# Fitting a helical minibinder to the CutR response regulatory domain

How does a small binder cover a greasy patch while accommodating the charges around it? This site, on the response regulatory domain of the Streptomyces coelicolor transcriptional regulatory protein CutR, mixes leucine, phenylalanine and proline with acidic and basic side chains. Burying nonpolar surface is generally favorable, but burying a polar group without a partner carries a cost.

Target sequence: RVLVVEDEQLLADAVATGLRREAMAVDVVYDGAAALERIGVNDYDVVVLDRDLPLVHGDDVCRKIVELGMPTRVLMLTASGDVSDRVEGLEIGADDYLPKPFAFSELIARVRALG

Starting binder, 67 residues: MSKEERKELLIEMFLIMWDLKAWLEEEIKKDADSDDDEDTKEEKKEMKRLVERINKFMDEIQEAFRQ

Here is the predicted structure of the unmutated complex.
Amino acid sequence: RVLVVEDEQLLADAVATGLRREAMAVDVVYDGAAALERIGVNDYDVVVLDRDLPLVHGDDVCRKIVELGMPTRVLMLTASGDVSDRVEGLEIGADDYLPKPFAFSELIARVRALG
Amino acid sequence: MSKEERKELLIEMFLIMWDLKAWLEEEIKKDADSDDDEDTKEEKKEMKRLVERINKFMDEIQEAFRQ
Repeated sequence: RVLVVEDEQLLADAVATGLRREAMAVDVVYDGAAALERIGVNDYDVVVLDRDLPLVHGDDVCRKIVELGMPTRVLMLTASGDVSDRVEGLEIGADDYLPKPFAFSELIARVRALG
Repeated sequence: MSKEERKELLIEMFLIMWDLKAWLEEEIKKDADSDDDEDTKEEKKEMKRLVERINKFMDEIQEAFRQ
């Protein structure tokens, strides 16, 4: 079961559509507060999490998952492909990072590897 | 066309453009670390122009999606 967290609705819906075509059960939320609420009531295998969310930042959502000791795996989406940003993200507790723009086949492969 | 069919088409168009942009940006980046000859420099200019057209088209898709 996958949760997609992305504030740009077209991108969020496109990602969810692509993952559902690969036979994944996908929920979509458009902000970090909604993400934290869904994580609190559902068990997700993987969260696809935009780092740059309004209100509740993606880094904060990721930190909360780690603090609660949840088994949920986190794939963080970033605007930057810089190696140092990926290292910082893994230190926050994300399981993997994927810079935008990403090939959709790569997103699918990384989600499957984490699930 | 129904509202649902229109949204599905816009999503599909966006996915195609997104993948194409990702591929083009990777090709542009590959050549940044080598000595580029004149033919390679001209290909990079064409790829960058295409990325700009893709960005504009993706903006138009997003505008249509909001309607």

All structures and binding outcomes here are computational estimates, and none has been measured.

At the start, binder helix 1 runs across the target's helical residues L10, L11, A14, T17 and F104 and its K100 to F102 loop, while binder E12 forms a salt bridge with target R21. Helix 2 meets target Q9 and L10. Every substitution is made in the binder, and each design is built on and compared with the parent, the best design so far.

## Design 1: E25A

Q: Assess whether E25A damages binding to the target.

A: It doesn't; predicted binding is stable. Binder E25, in helix 1, rests against target P101, which alanine only grazes. Binder W18 gains contact with target F104. The glutamate appears to contribute little, and the parent is unchanged.

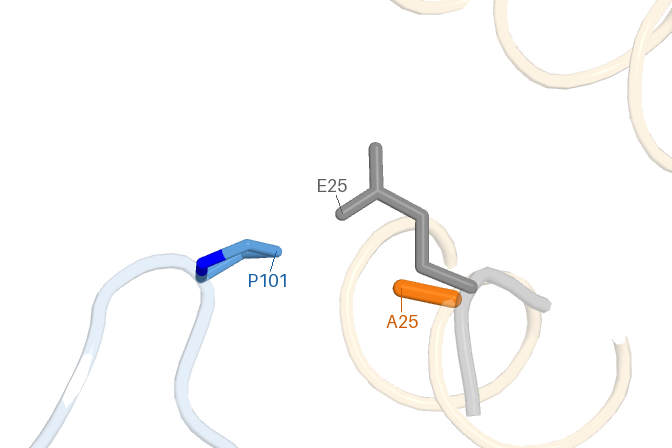
E25A beside target P101, with the old side chain gray, the new one orange and the target's residues blue. Here and below, any dashes link polar atoms that lie close in one sampled model; some don't hold up in repeat predictions, and the text doesn't count them.

## Design 2: L15V and Q62V

Q: What happens to binding in the L15V, Q62V variant?

A: It likely stays put. In helix 1, valine keeps the leucine's contacts with target A14 and F104. In helix 2, glutamine lay against target L10, whereas valine only brushes L10 and E8. Binder W18 and D19 gain packing against target F104, and binder R66 pairs with target E8. Gains and losses may cancel, and neither substitution is kept.

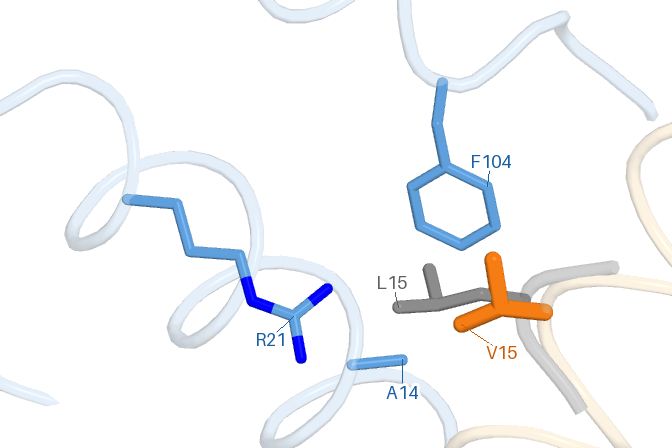
L15V with target A14, R21 and F104.

## Design 3: R66K

Q: Does R66K push the binder's affinity up or down?

A: Neither, the prediction suggests. Neither arginine nor lysine holds a steady target contact from this helix 2 position, and the positive charge is conserved. The parent keeps R66.

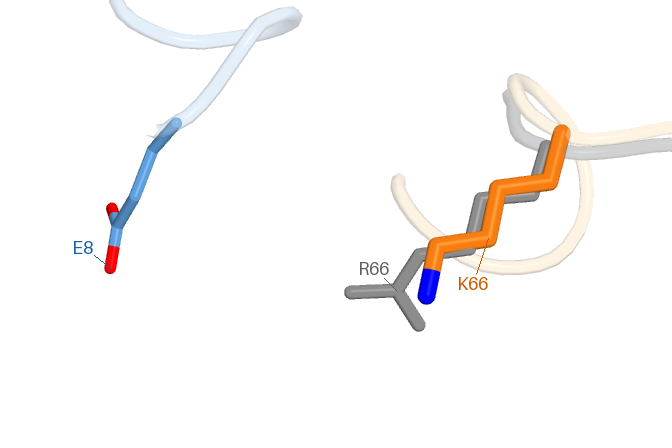
R66K with target E8.

## Design 4: D19Y and A22K

Q: Assess whether D19Y with A22K harms binding.

A: It does; predicted binding suffers severely. In the parent's helix 1, D19 hydrogen bonds to the backbone of target F104, and A22 nestles against target P101 and F102. The variant cannot be placed reliably on the target. Larger side chains may crowd the loop or disrupt that bond, but either substitution could be responsible. Both are dropped.

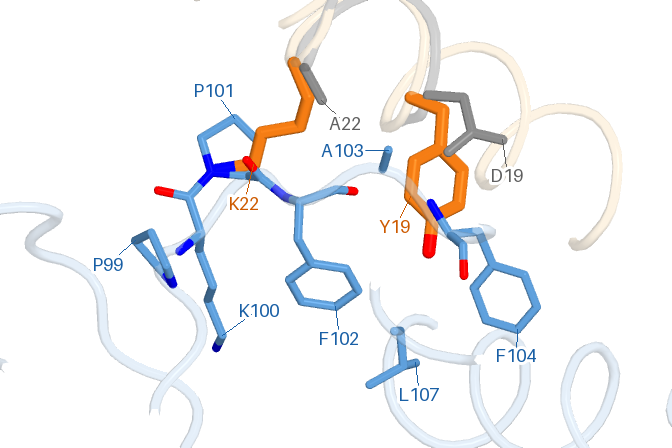
D19Y and A22K laid onto the parent's pose, with target residues P99 through F104 and L107.

## Design 5: W18V and I61W

Q: What happens to binding with W18V and I61W?

A: It likely falls sharply. Binder W18, in helix 1, contacts target L11, K100, P101 and F102 and hydrogen bonds to the F102 backbone. Binder I61, in helix 2, just reaches target L10. No dependable binding arrangement emerges for the variant. Valine plausibly leaves a hollow where the ring sat, though the added bulk at 61 could also interfere. The parent stands.

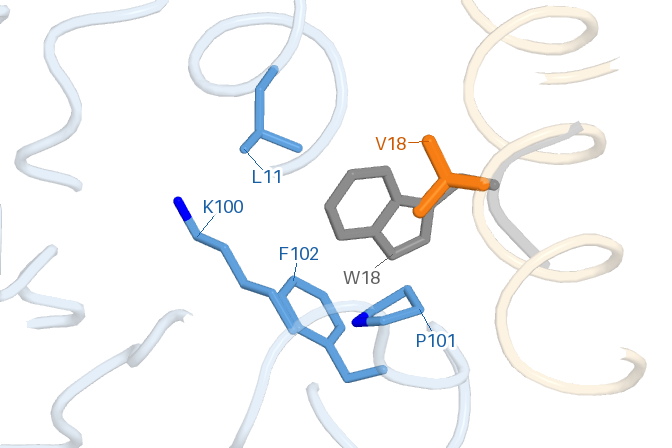
W18V laid onto the parent's pose, with target L11, K100, P101 and F102.

## Design 6: L15I

Q: Does L15I move affinity up or down?

A: Up, by prediction. Isoleucine retains the leucine's contacts with target A14 and F104 and adds T17. Nearby in helix 1, I11 gains contact with target D13, and W18 and D19 with target F104. Since the two side chains are isomers, the benefit presumably comes from shape, perhaps by letting the helix settle more closely. This design becomes the parent.

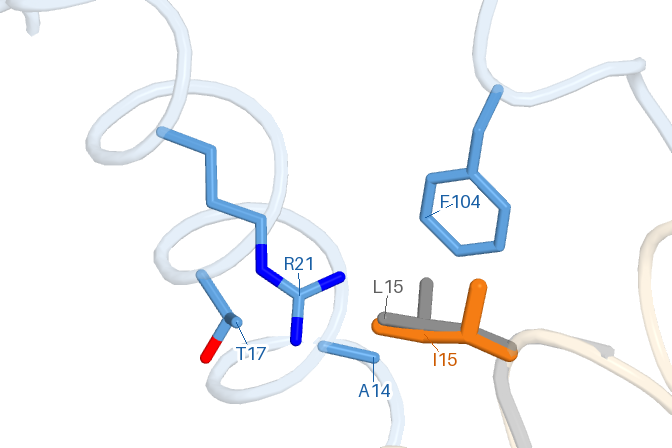
L15I with target A14, T17, R21 and F104.

## Design 7: W18Y and F65Y

Q: Assess whether W18Y with F65Y weakens binding.

A: It doesn't; predicted binding improves. Binder Y18 still lies against target L11, P101, F102 and F104, though it gives up tryptophan's K100 contact and backbone hydrogen bond. In helix 2, F65 touched target Q9 and L10; Y65 touches L10 and D13 and hydrogen bonds to D13. Binder I11 loses target D13, and binder I15 loses target T17.

Tyrosine suits a boundary where its ring can cover a leucine and its hydroxyl can reach a carboxylate. That may explain the gain, but the substitutions cannot be credited separately. Both carry forward.

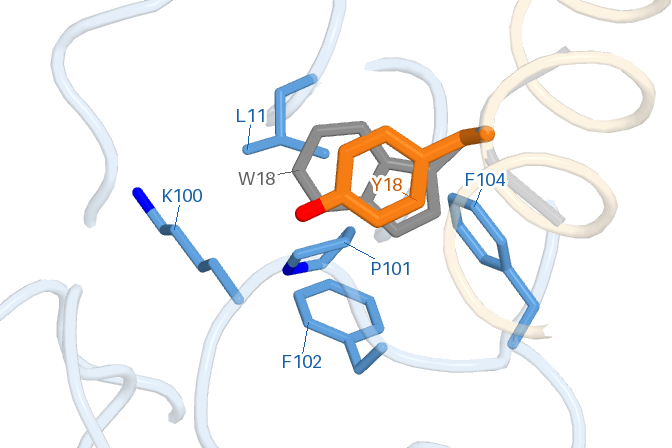
W18Y with target L11, K100, P101, F102 and F104.

## Design 8: K21Y and E25L

Q: What becomes of binding in the K21Y, E25L variant?

A: It likely holds level. Both helix 1 positions lean on target P101 before and after, while binder I11 picks up target D13 and binder Y65 picks up target Q9. Making this edge more hydrophobic seems to offer little, so the parent retains K21 and E25.

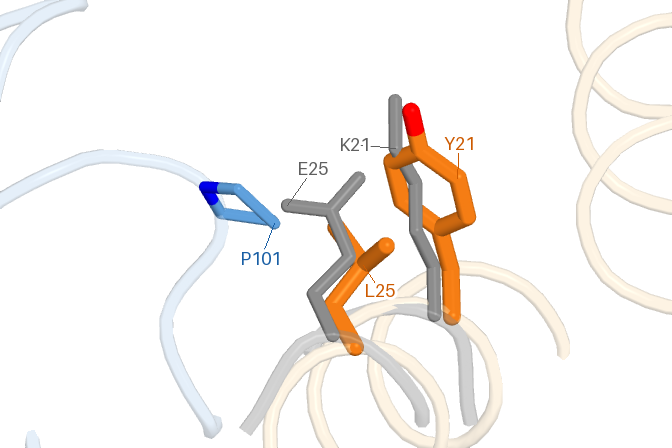
K21Y and E25L with target P101.

## Design 9: I61L and Q62I

Q: Which way do I61L and Q62I push affinity?

A: Upward, according to the model. In helix 2, leucine at 61 makes lighter contact with target L10 than isoleucine did, while I62 keeps the glutamine's contact with L10 and adds target E8. Binder I11 gains target L10 and D13, and binder Y65 gains target Q9.

The pair may improve the nonpolar fit around target L10. Hydrophobicity at 62 is no guarantee, since the earlier design containing valine there made no headway. Both substitutions enter the parent.

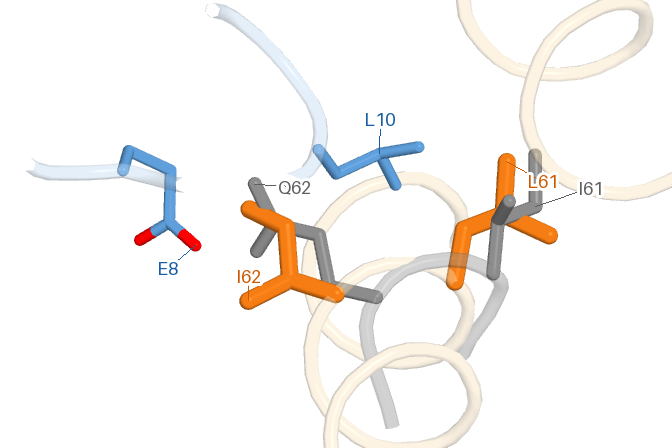
Q62I and I61L with target E8 and L10.

## Design 10: D19N and E38K

Q: Assess whether D19N with E38K damages binding.

A: It doesn't; computed binding is steady. Asparagine preserves the aspartate's packing against target F104 and its hydrogen bond to that backbone, suggesting that position 19 needs no negative charge. Binder position 38, in helix 2, has no lasting target contact with either charge. Neither substitution is adopted.

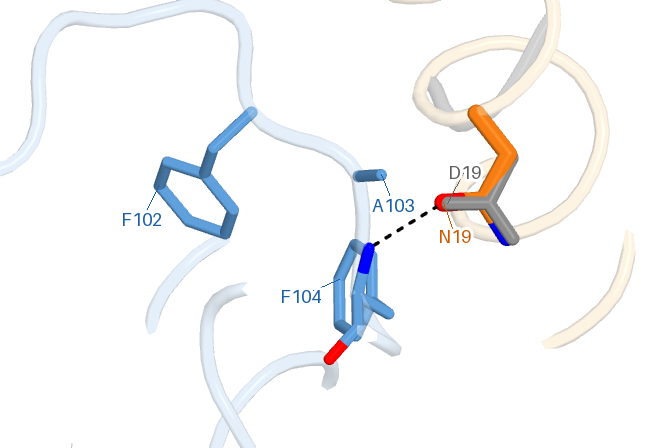
D19N with target F102, A103 and F104.

## Design 11: I15R and R66K

Q: What happens to binding when I15R accompanies R66K?

A: It likely stays about the same. Binder R15 maintains contact with target A14 and F104, perhaps through its hydrocarbon stem, but brings its charge near target R21. Binder K66 loses the salt bridge that R66 makes with target E8 in this parent. Both changes look unfavorable, so the contacts do not explain the tolerance. The parent remains.

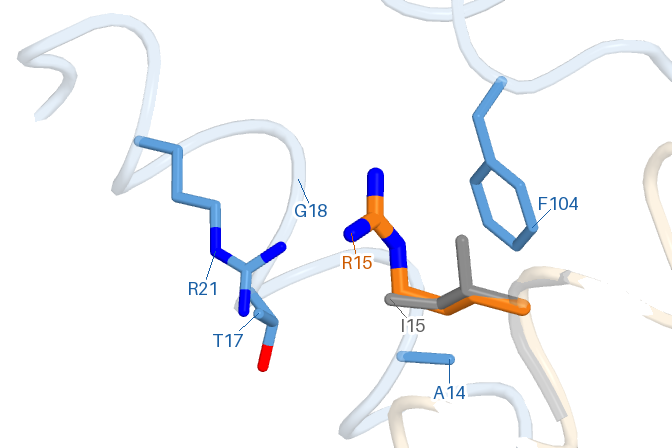
I15R with target A14, T17, G18, R21 and F104.

## Design 12: A22G and Y65L

Q: Do A22G and Y65L raise or lower affinity?

A: They lower predicted affinity greatly, and the variant's position on the target is uncertain. Glycine removes the methyl group that met target P101 and F102, and it generally destabilizes helices. Leucine removes the ring that met target Q9, L10 and D13, along with the hydroxyl bonded to D13. This pairing cannot apportion the loss, and both are discarded.

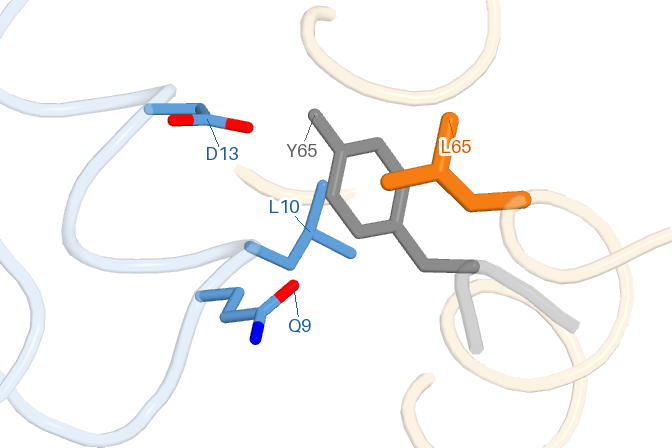
Y65L with target Q9, L10 and D13.

## Design 13: I11N and E25S

Q: Assess whether I11N with E25S impairs binding.

A: It does; modelled binding suffers. Binder I11, in helix 1, sits against target L10, D13, A14 and T17. Asparagine keeps L10 and A14 and hydrogen bonds to T17 and the A14 backbone. Binder S25 scarcely reaches target P101.

Because shortening position 25 was tolerated earlier, I11N is the likelier cause: its hydrogen bonds may not repay the cost of burying an amide. The parent is retained.

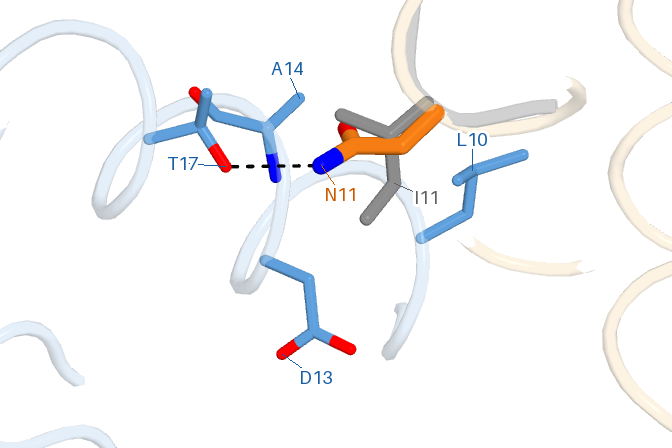
I11N with target L10, D13, A14 and T17.

## Design 14: I11A and R66M

Q: What happens to binding in the I11A, R66M variant?

A: It likely drops a long way. Binder A11 only skims target L10 and A14 and loses D13 and T17. Binder M66 trades the salt bridge with target E8 for contact with target Q9. That bridge was dispensable in design 11, which points toward lost packing at position 11 without isolating it. Neither substitution is kept.

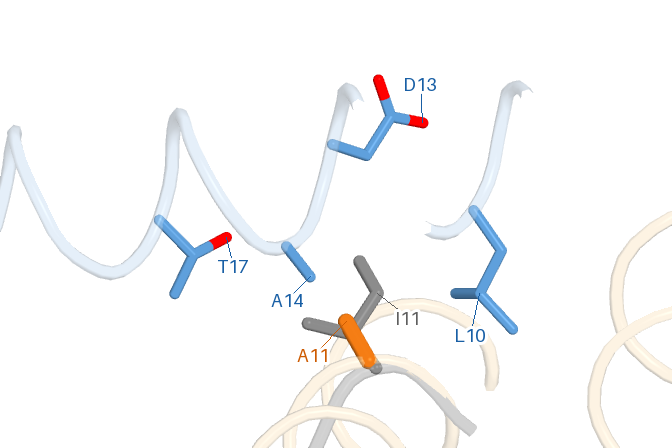
I11A with target L10, D13, A14 and T17.

## Design 15: Y65L

Q: Does Y65L alone send affinity up or down?

A: Far down, in the prediction. Leucine still touches target Q9 and L10 but loses both the packing and the hydrogen bond with D13. Binder K7 pairs with target D13 instead, and binder R66 parts from target E8. Tyrosine's ring and hydroxyl together appear important. This loss could also account for design 12, leaving A22G unresolved. Y65 stays.

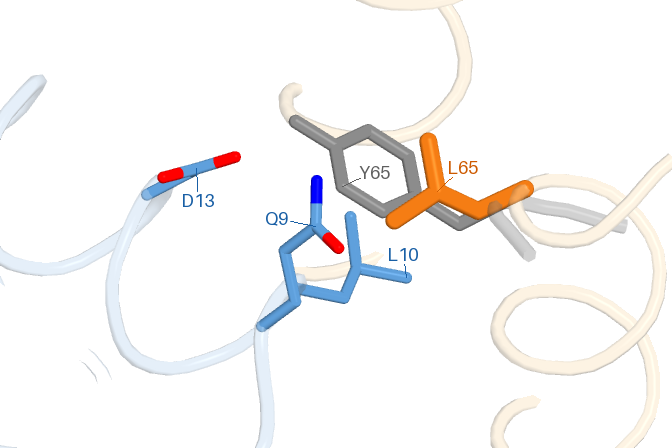
Y65L with target Q9, L10 and D13.

## Design 16: L10M and L61F

Q: Assess whether the binder substitutions L10M and L61F hurt binding.

A: They do; predicted binding declines. Binder positions 10, in helix 1, and 61, in helix 2, make only glancing contact with target L10 before and after. Binder I11, however, loses its contact with that leucine. The new side chains may disturb how the helices fit together, though the contacts leave the cause unclear. Both are rejected.

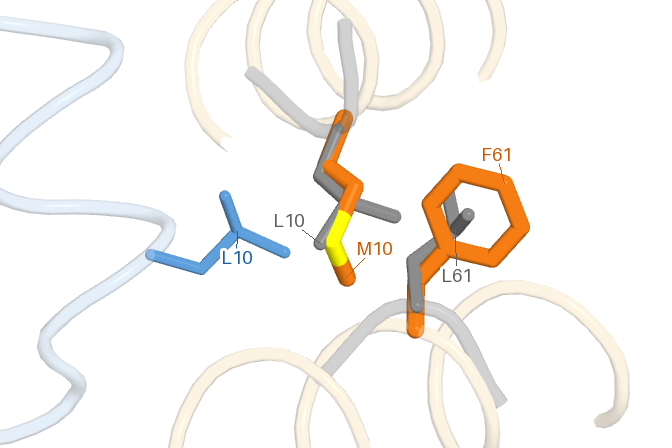
Binder substitutions L10M and L61F with target L10.

## Design 17: E25A and Y65R

Q: What happens to binding with E25A and Y65R?

A: It likely goes down. Binder A25 again loosens contact with target P101. Binder R65 touches target L10 and forms a salt bridge with D13, but loses tyrosine's packing against Q9 and D13. E25A alone made little difference in the starting binder, so Y65R is the probable cause. Charge pairing apparently cannot replace the aromatic fit, and the parent is unchanged.

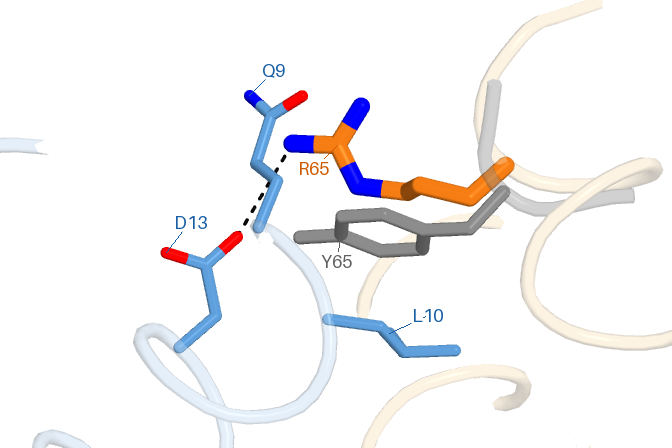
Y65R with target Q9, L10 and D13.

## What this target wants from a binder

Design 9 is the best overall, carrying L15I, W18Y, I61L, Q62I and F65Y. Its predicted binding is far better than the starting binder's, and its interface is modelled with confidence.

Final sequence: MSKEERKELLIEMFIIMYDLKAWLEEEIKKDADSDDDEDTKEEKKEMKRLVERINKFMDELIEAYRQ

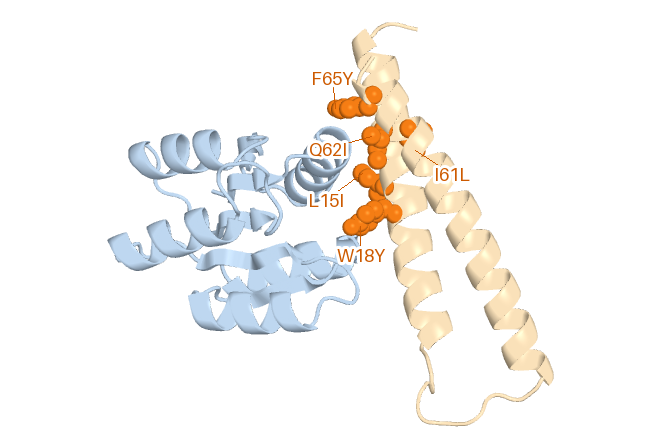
The final complex, with the target pale blue, the binder pale orange and side chains that differ from the start as orange spheres.

In binder helix 1, the predictions favor a substantial nonpolar side chain, isoleucine, at 11 against target L10, A14 and T17, and an aromatic ring at 18 between target L11 and the P101 to F104 stretch. Isoleucine beats leucine at 15, although that position tolerates variety. Aspartate or asparagine at 19 can bond to the target F104 backbone, and alanine fits at 22. Binder F14, against target L10, L11 and A14, and binder E12, paired with target R21, contribute contacts but were never varied.

In helix 2, the predictions favor L61 with I62 around target L10, and tyrosine at 65 to cover that leucine while bonding to target D13. Binder positions 21, 25 and 38 look permissive, and the salt bridge from binder R66 appears optional.

The predictions argue most directly against leucine at 65. Evidence from paired substitutions also discourages arginine there, small or polar residues at 11, valine at 18 with tryptophan at 61, enlarging 19 and 22 together, and methionine at 10 with phenylalanine at 61. Overall, they favor close nonpolar packing, with polar bonds added where that packing is preserved.